Side-chain substitutions in a minibinder against a GNAT family N-acetyltransferase

The target was a GNAT family N-acetyltransferase, possibly a single domain of the full protein. Its binding site spanned a helix, several strands and neighbouring loops, and was rich in charged residues. The binder was a helical miniprotein of 84 residues.

Target sequence: MNSDPGWSLRPATAADVEPLAELRAQVMRADLERLGRYDDHRVRQRLRDNFSPRHTTVVLVDHALAGCVTVRPDERGGRYLEYFYLRPQHQGRGLGTAVLRHVLAEADEAGEPVRLQALQGSASRRLYERHGFTAEREDPIDVFMHRPAPSAPTP

Starting binder sequence: MSKKPTPEQEKEFEELLEKLRKRPYSETVQDKLYDFFREYPTKELLERMLEFIKENIKEPPSDIEDFEYFVRRLLDEVEEAENQ

Predicted complex (target, then binder):
């Protein structure tokens, strides 16, 4: 009788902003400290300033906040993936792959490319590369990555 | 009834634009610009900010792209409020 539902997804609401700001600080701290760019207030305030519940999905494990992902329209066309976080205790269990597959399946159904940026040296770069992202541009802080829309080769 | 900056605050904004042009990676300058627009999201200044980025920052770092998105969202909100 030990069935465990595992995890679920729901749309974000305005009430999620502070828990998600705290999650961002938790998840990004090590990478930002390594890059010399961690600030307690800024890491949280940047999420608050850019929070879009309409474009954000919350990830729950056992009814508790486990992560999130934001996918917004990109001004250059296609979709922009940002704010993709899982709490450390929920990493390495296939959850990140499942969430990313969901995001990319929706983009593929729409025939749209996806862009994102990842901090230099972050572990997430390998996850993105396994799902068809390649680096388009880099600077000392970020890698800018792109996954083309699905298309058949032209005749 | 959005707040309007005083002439002194507008001068400080213009000084921040010059600092951003010279040091686009400055997190302190970026923070002050975020603070400014949280308090004074006027259409005219939002449009000026976008034009300034376009003309002066050719390959923006990710932080500037995030800030540009923030400014565009505020501009959309101001324009929607004017149409209602």
């Amino acid at each position: 009788m030990n069935s465990d539902p595992g995890w679920s997804l729901r749309p974000a609401t305005a009430a999620d902003v502070e828990p998600l700001a705290e999650l961002r600080a938790q998840v990004m701290r090590a990478d930002l400290e390594r890059l010399g760019r961690y600030d307690d207030h800024r890491v949280r305030q940047r999420l608050r300033d850019n929070f879009s519940p309409r474009h954000t999905t919350v990830v729950l494990v056992d009814h508790a906040l486990a992560g999130c992902v934001t996918v917004r329209p990109d001004e250059r066309g296609g979709r922009y993936l940002e704010y993709f976080y899982l709490r450390p205790q929920h990493q390495g269990r296939g959850l990140g792959t499942a969430v990313l597959r969901h995001v990319l399946a929706e983009a593929d159904e729409a025939g749209e490319p996806v862009r994102l940026q990842a901090l230099q040296g972050s572990a997430s770069r390998r996850l993105y590369e396994r799902h068809g992202f390649t680096a388009e541009r880099e600077d000392p802080i970020d890698v800018f990555m792109h996954r083309p829309a699905p298309s058949a080769p032209t005749p | 009834m959005s707040k309007k900056p005083t002439p002194e605050q507008e001068k400080e904004f213009e000084e921040l634009l010059e600092k951003l042009r010279k040091r686009p990676y400055s997190e302190t300058v970026q923070d002050k610009l975020y603070d400014f627009f949280r308090e004074y999201p006027t259409k005219e200044l939002l449009e000026r900010m976008l034009e300034f980025i376009k003309e002066n920052i050719k390959e923006p770092p990710s932080d500037i792209e995030d800030f540009e998105y923030f400014v565009r969202r505020l501009l959309d909100e101001v324009e929607e409020a004017e149409n209602q």

All structures and binding effects described here were predicted, not measured. Each design was built from, and compared with, the best one so far, termed the reference, which was initially the starting binder.

1. With arginine in place of both Glu27 and Asp63, and aspartate in place of Glu59, predicted recognition of the target was far poorer than in the reference. Binder Glu27 had formed salt bridges with target Arg37 and Arg42, and binder Asp63 with Arg37, while Glu59 had no stable contact. The design could not be placed reliably. Charge repulsion was a plausible cause, although the substitutions were not separated.

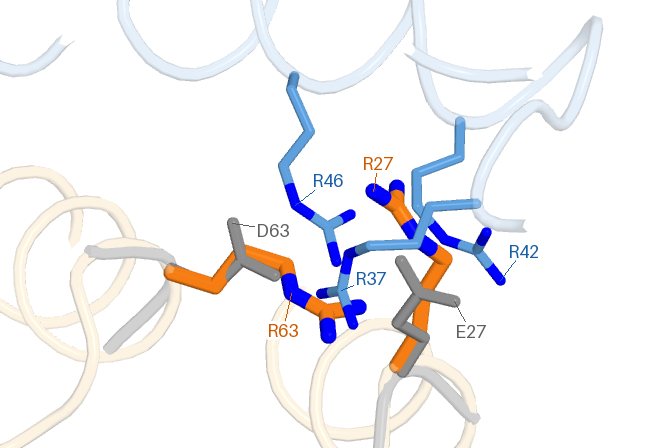
Arginine in place of Glu27 and Asp63, overlaid on the reference pose, with old side chains gray, new ones orange and target Arg37, Arg42 and Arg46 blue. In every panel, a dashed line is a polar contact in that particular model; the text goes by what most predictions agree on, which may be fewer bonds.

2. For histidine in place of Phe70, the prediction was greatly weakened binding. Phe70, in the binder's fourth helix, had rested against target Asp49. No dependable pose emerged with histidine, suggesting that a smaller, more polar ring could not supply the same packing.

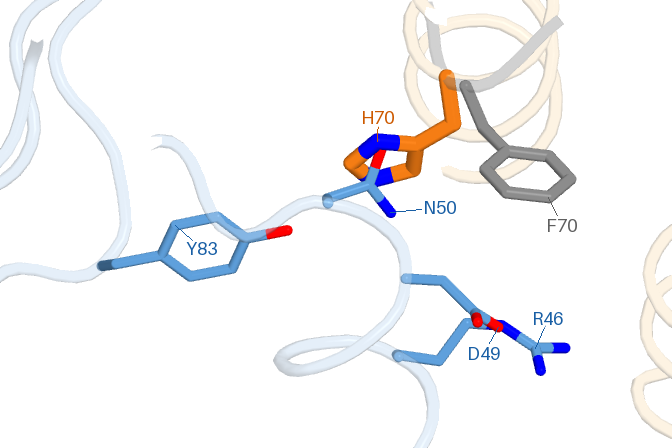
Histidine in place of Phe70, overlaid on the reference pose near target Asp49 and Asn50.

3. Leucine in place of Glu65 enhanced predicted affinity, and this design became the reference. This fourth-helix position gave up a salt bridge to target Arg137 but kept its contact with target Phe144, while binder Arg72 lost contact with target Glu75. A nonpolar neighbour probably suited the phenyl ring better than a carboxylate did.

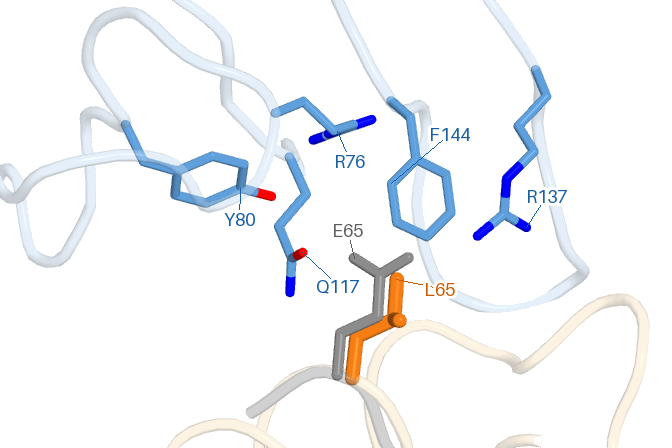
Leucine in place of Glu65, with target Tyr80, Arg137 and Phe144.

4. The next design, with leucine in place of Arg73, was predicted to bind far more weakly. From the fourth helix, the arginine had hydrogen-bonded to the backbone of target Asp49. A leucine side chain cannot donate such a bond, and the binder's placement became uncertain.

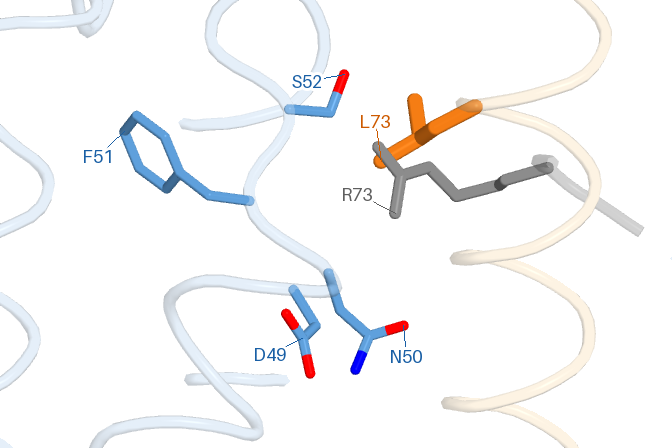
Leucine in place of Arg73, with target Asp49, Asn50 and Phe51.

5. With aspartate in place of Glu27, predicted recognition was about equal to that of the reference, which was retained. The shorter acid still reached target Arg37 and Arg42 from the second helix, although it no longer packed against Arg37, and binder Arg72 regained contact with target Glu75. Charge appeared to matter more here than length.

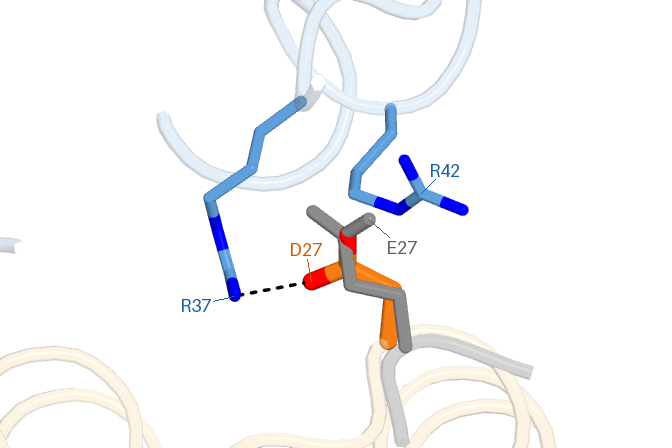
Aspartate in place of Glu27, with target Arg37 and Arg42.

6. For valine in place of Arg73, computed binding was much weaker than in the reference, and no trustworthy pose was found. Like leucine, valine could not replace the hydrogen bond to the backbone of target Asp49, which suggested a need for a long, polar donor.

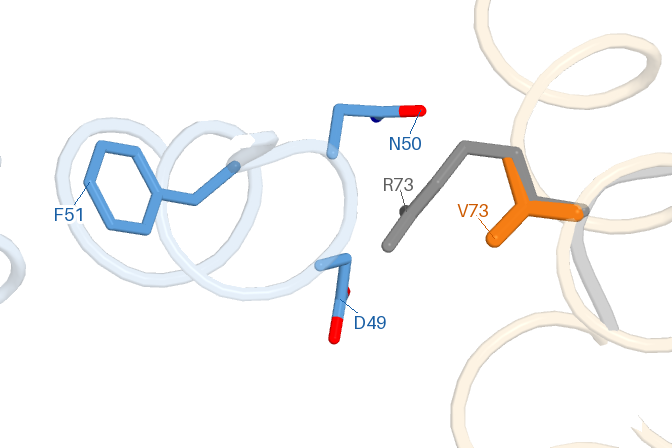
Valine in place of Arg73, overlaid on the reference pose near target Asp49 and Asn50.

7. Aspartate in place of Glu27, tyrosine in place of Pro60 and phenylalanine in place of Ser62 together sharply reduced predicted affinity, leaving the pose unresolved. The backbone of binder Pro60 had hydrogen-bonded to target Arg137, while binder Ser62 had bonded to target Asp139 and Asp142 and lain against Phe144. Since Asp27 alone had been tolerated, the loss probably arose from one or both new rings.

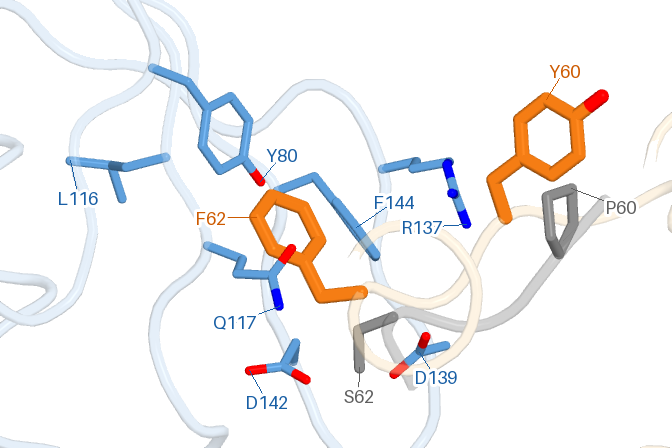
Phenylalanine in place of Ser62 and tyrosine in place of Pro60, overlaid on the reference pose near target Arg137, Asp139, Asp142 and Phe144.

8. A design combining tyrosine in place of Asp31, aspartate in place of Tyr34 and tryptophan in place of Leu65 was predicted to bind far less well. In the reference, binder Asp31 had paired with target Arg42 and Arg46, Tyr34 had contacted target Arg46 and Asp49, and Leu65 had met target Phe144. With all these changed and no reliable pose, no single cause could be assigned.

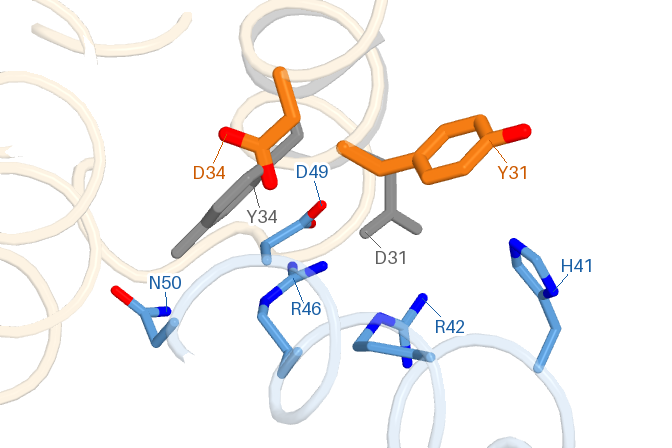
Tyrosine in place of Asp31 and aspartate in place of Tyr34, overlaid on the reference pose near target Arg42, Arg46 and Asp49.

9. With tryptophan in place of Tyr25, lysine in place of Pro61 and tyrosine in place of Phe70, predicted recognition was poorer. The binder's loop residue Tyr25 had made a backbone hydrogen bond to target Arg37 and packed against Pro140 and Ile141, whereas tryptophan held no lasting contact. Binder Tyr34 also lost contact with target Asp49. These losses may have outweighed the packing of Lys61 against target Asp139 and of Tyr70 against target Asp49 and Asn50.

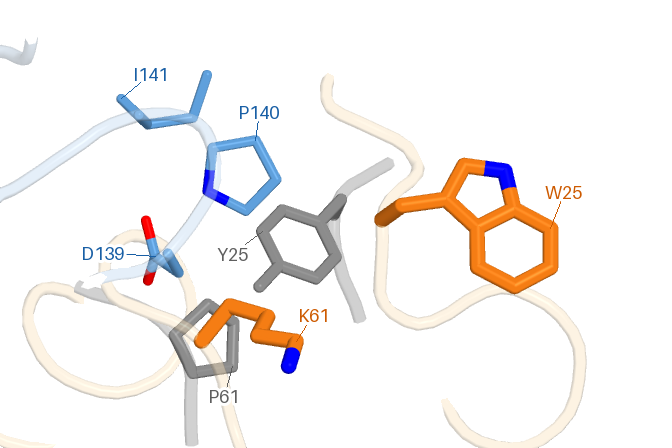
Tryptophan in place of Tyr25 and lysine in place of Pro61, with target Asp139, Pro140 and Ile141.

10. For glutamine in place of Tyr34, the prediction was severely weakened binding, without a well-defined pose. The tyrosine, in the second helix, had lain against target Arg46 and Asp49, and a flexible amide presumably could not reproduce its broad, flat surface.

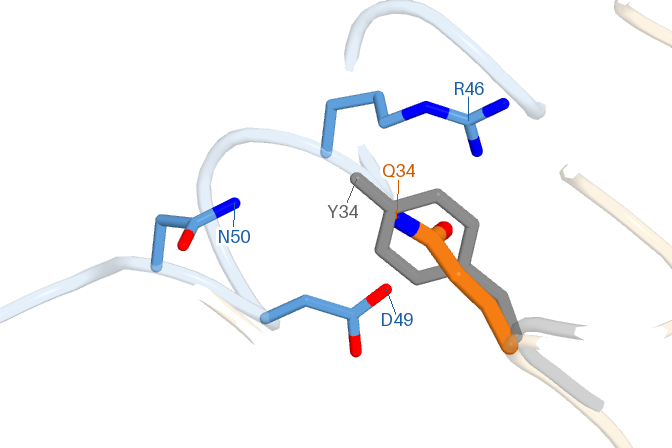
Glutamine in place of Tyr34, overlaid on the reference pose near target Arg46 and Asp49.

11. Glutamate in place of Tyr34 greatly reduced predicted affinity, and the complex could not be modelled with confidence. An acid might have paired with target Arg46, but it would also have approached target Asp49. As with glutamine, loss of the ring was the simplest explanation.

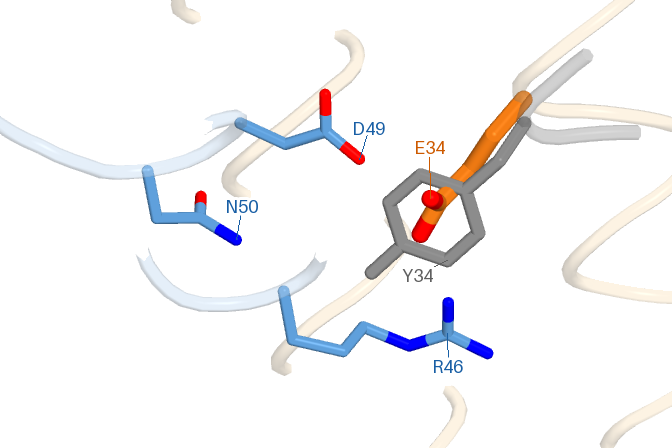
Glutamate in place of Tyr34, overlaid on the reference pose near target Arg46 and Asp49.

12. Examined alone, arginine in place of Glu27 was predicted to reduce binding. It hydrogen-bonded to the backbone of target Gly36, but forfeited both salt bridges and brought a like charge against target Arg42. Binder Tyr25 also lost its bond to target Arg37. New contacts from binder Tyr69 and Phe70 to target Asn50, and from binder Arg72 to target Glu75, apparently did not compensate.

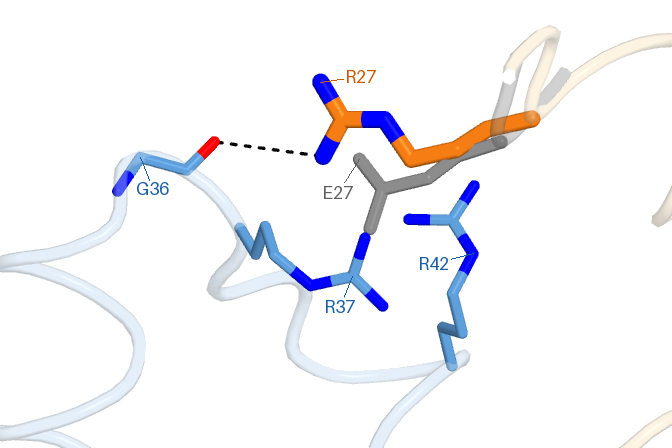
Arginine in place of Glu27, with target Gly36, Arg37 and Arg42.

13. With leucine in place of Asp63, predicted recognition improved, and the substitution was carried forward alongside Leu65. The aspartate, early in the fourth helix, had formed a salt bridge with target Arg37 but sat close to target Asp142. Leucine packed against target Ile141 instead. Nonpolar contact and relief from repulsion probably outweighed the lost ion pair.

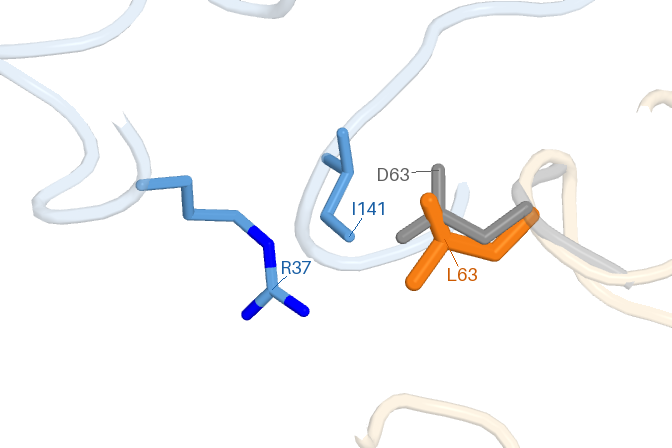
Leucine in place of Asp63, with target Arg37 and Ile141.

14. For phenylalanine in place of Tyr34, glutamine in place of Arg38 and leucine in place of Glu59, computed binding was far weaker and the pose uncertain. Binder Arg38 had packed against target Gln45 and paired with target Asp49, whereas Glu59 had only grazed target Arg137. Losing the salt bridge or the tyrosine hydroxyl may have mattered, but neither was tested separately.

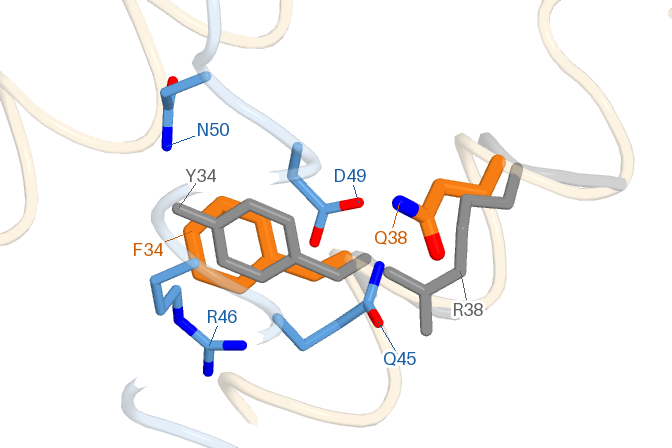
Phenylalanine in place of Tyr34 and glutamine in place of Arg38, overlaid on the reference pose near target Gln45, Arg46 and Asp49.

15. Tyrosine in place of Pro60 strongly reduced predicted affinity. The backbone hydrogen bond to target Arg137 disappeared, and the tyrosine merely brushed target Arg137 and Asp139. Proline's rigid ring may have held the binder loop in the shape that this bond required.

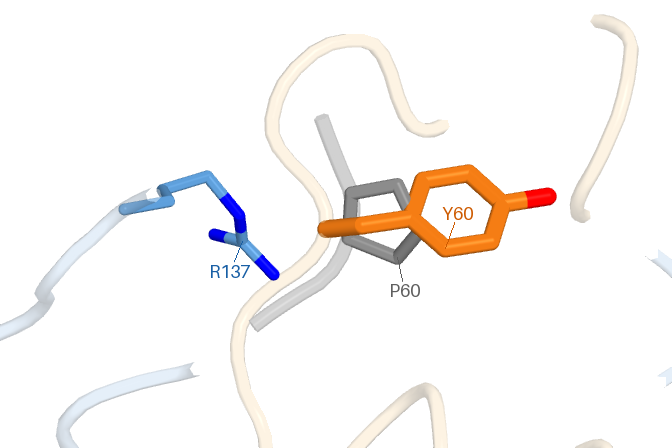
Tyrosine in place of Pro60, with target Arg137.

16. A design with arginine in place of Glu80 showed essentially no change in predicted binding and was not retained. The glutamate, late in the fourth helix, had no persistent partner. Arginine came near target Arg54, but the like charges seemed to cost little at this peripheral position.

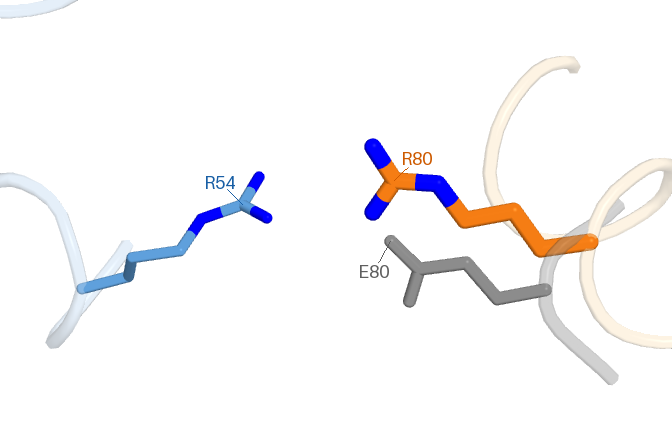
Arginine in place of Glu80, with target Arg54.

17. With glutamine in place of Tyr34, now in the reference containing Leu63, predicted recognition was far poorer. Tyrosine had still packed against target Arg46 and Asp49, and without it no credible pose emerged. The gain at position 63 evidently had not made the ring dispensable.

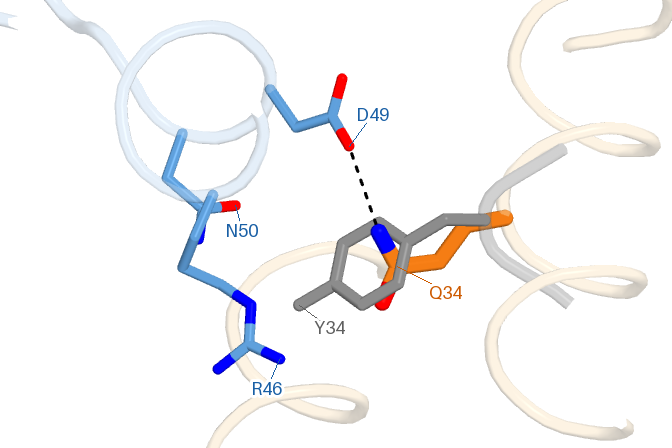
Glutamine in place of Tyr34, with target Arg46, Asp49 and Asn50.

18. For serine in place of Pro61, phenylalanine in place of Leu65 and arginine in place of Asp76, the prediction was greatly improved binding, and all three were carried forward. Binder Phe65 kept the contact with target Phe144 and also reached target Arg76, Tyr80 and Gln117. The binder's own Arg76 gained a salt bridge to target Glu75, while Ser61 only skimmed target Asp139. Elsewhere, binder Phe70 gained contact with target Asn50, Glu27 stopped packing against target Arg37, and binder Arg38 and Asp66 approached the like charges of target Arg46 and Asp142, respectively. Broader aromatic packing plausibly contributed, but no substitution was isolated.

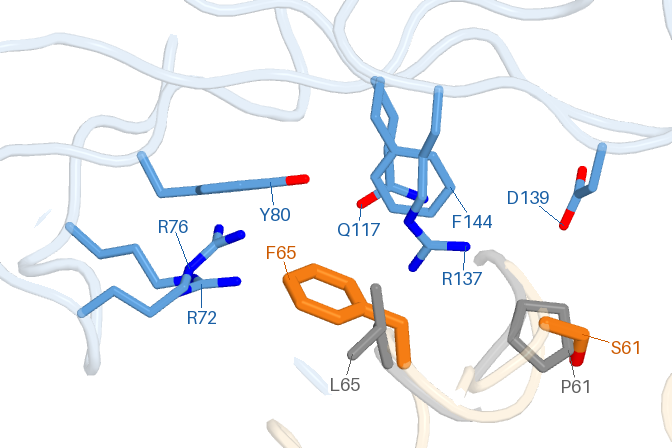
Phenylalanine in place of Leu65 and serine in place of Pro61, with target Arg76, Tyr80, Gln117, Asp139 and Phe144.

19. Serine in place of binder Arg76 was roughly neutral for predicted affinity, so the reference stood. The salt bridge to target Glu75 vanished without replacement. This suggested that the preceding gain owed little to that bridge, and more to Phe65, Ser61 or the removal of Asp76.

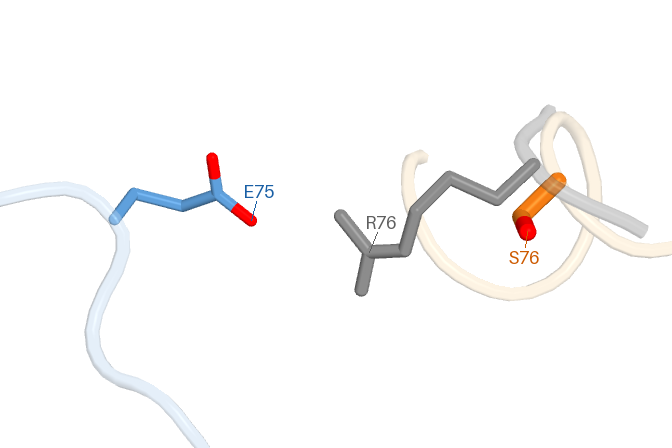
Serine in place of binder Arg76, with target Glu75.

Design 18 was the best overall and was predicted to bind far better than the starting binder, from which it differed by Ser61, Leu63, Phe65 and Arg76.

Final binder sequence: MSKKPTPEQEKEFEELLEKLRKRPYSETVQDKLYDFFREYPTKELLERMLEFIKENIKEPSSLIFDFEYFVRRLLREVEEAENQ

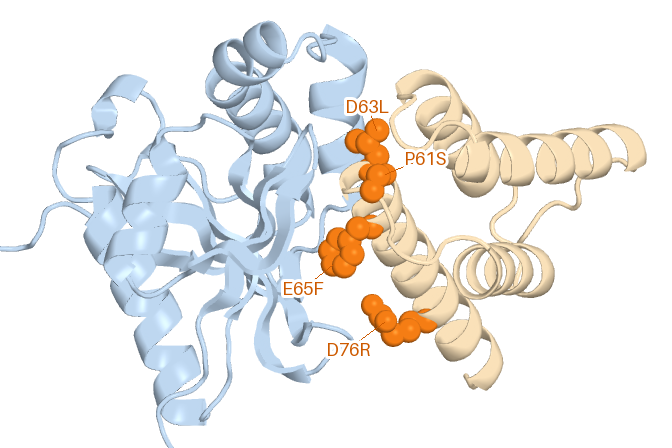
The final complex, with the target pale blue, the binder pale orange and side chains that differ from the start as orange spheres.

The predictions favored a binder that met the target's arginines with acids and its nonpolar patches with hydrophobic groups. On the second helix, this meant glutamate or aspartate at position 27, facing target Arg37 and Arg42, and tyrosine at 34, against target Arg46 and Asp49. On the fourth helix, it meant leucine at 63 against target Ile141, a hydrophobic residue at 65 against target Phe144 (phenylalanine in the best design), and phenylalanine at 70 and arginine at 73 beside target Asp49. Proline was favored at loop position 60. Binder Tyr25, Asp31, Arg38 and Ser62 supplied further packing, salt bridges and hydrogen bonds, although they were changed only in combinations, while positions 76 and 80 appeared tolerant. The predictions disfavored a positive charge at 27, glutamine or glutamate at 34, tyrosine at 60, histidine at 70 and aliphatic residues at 73.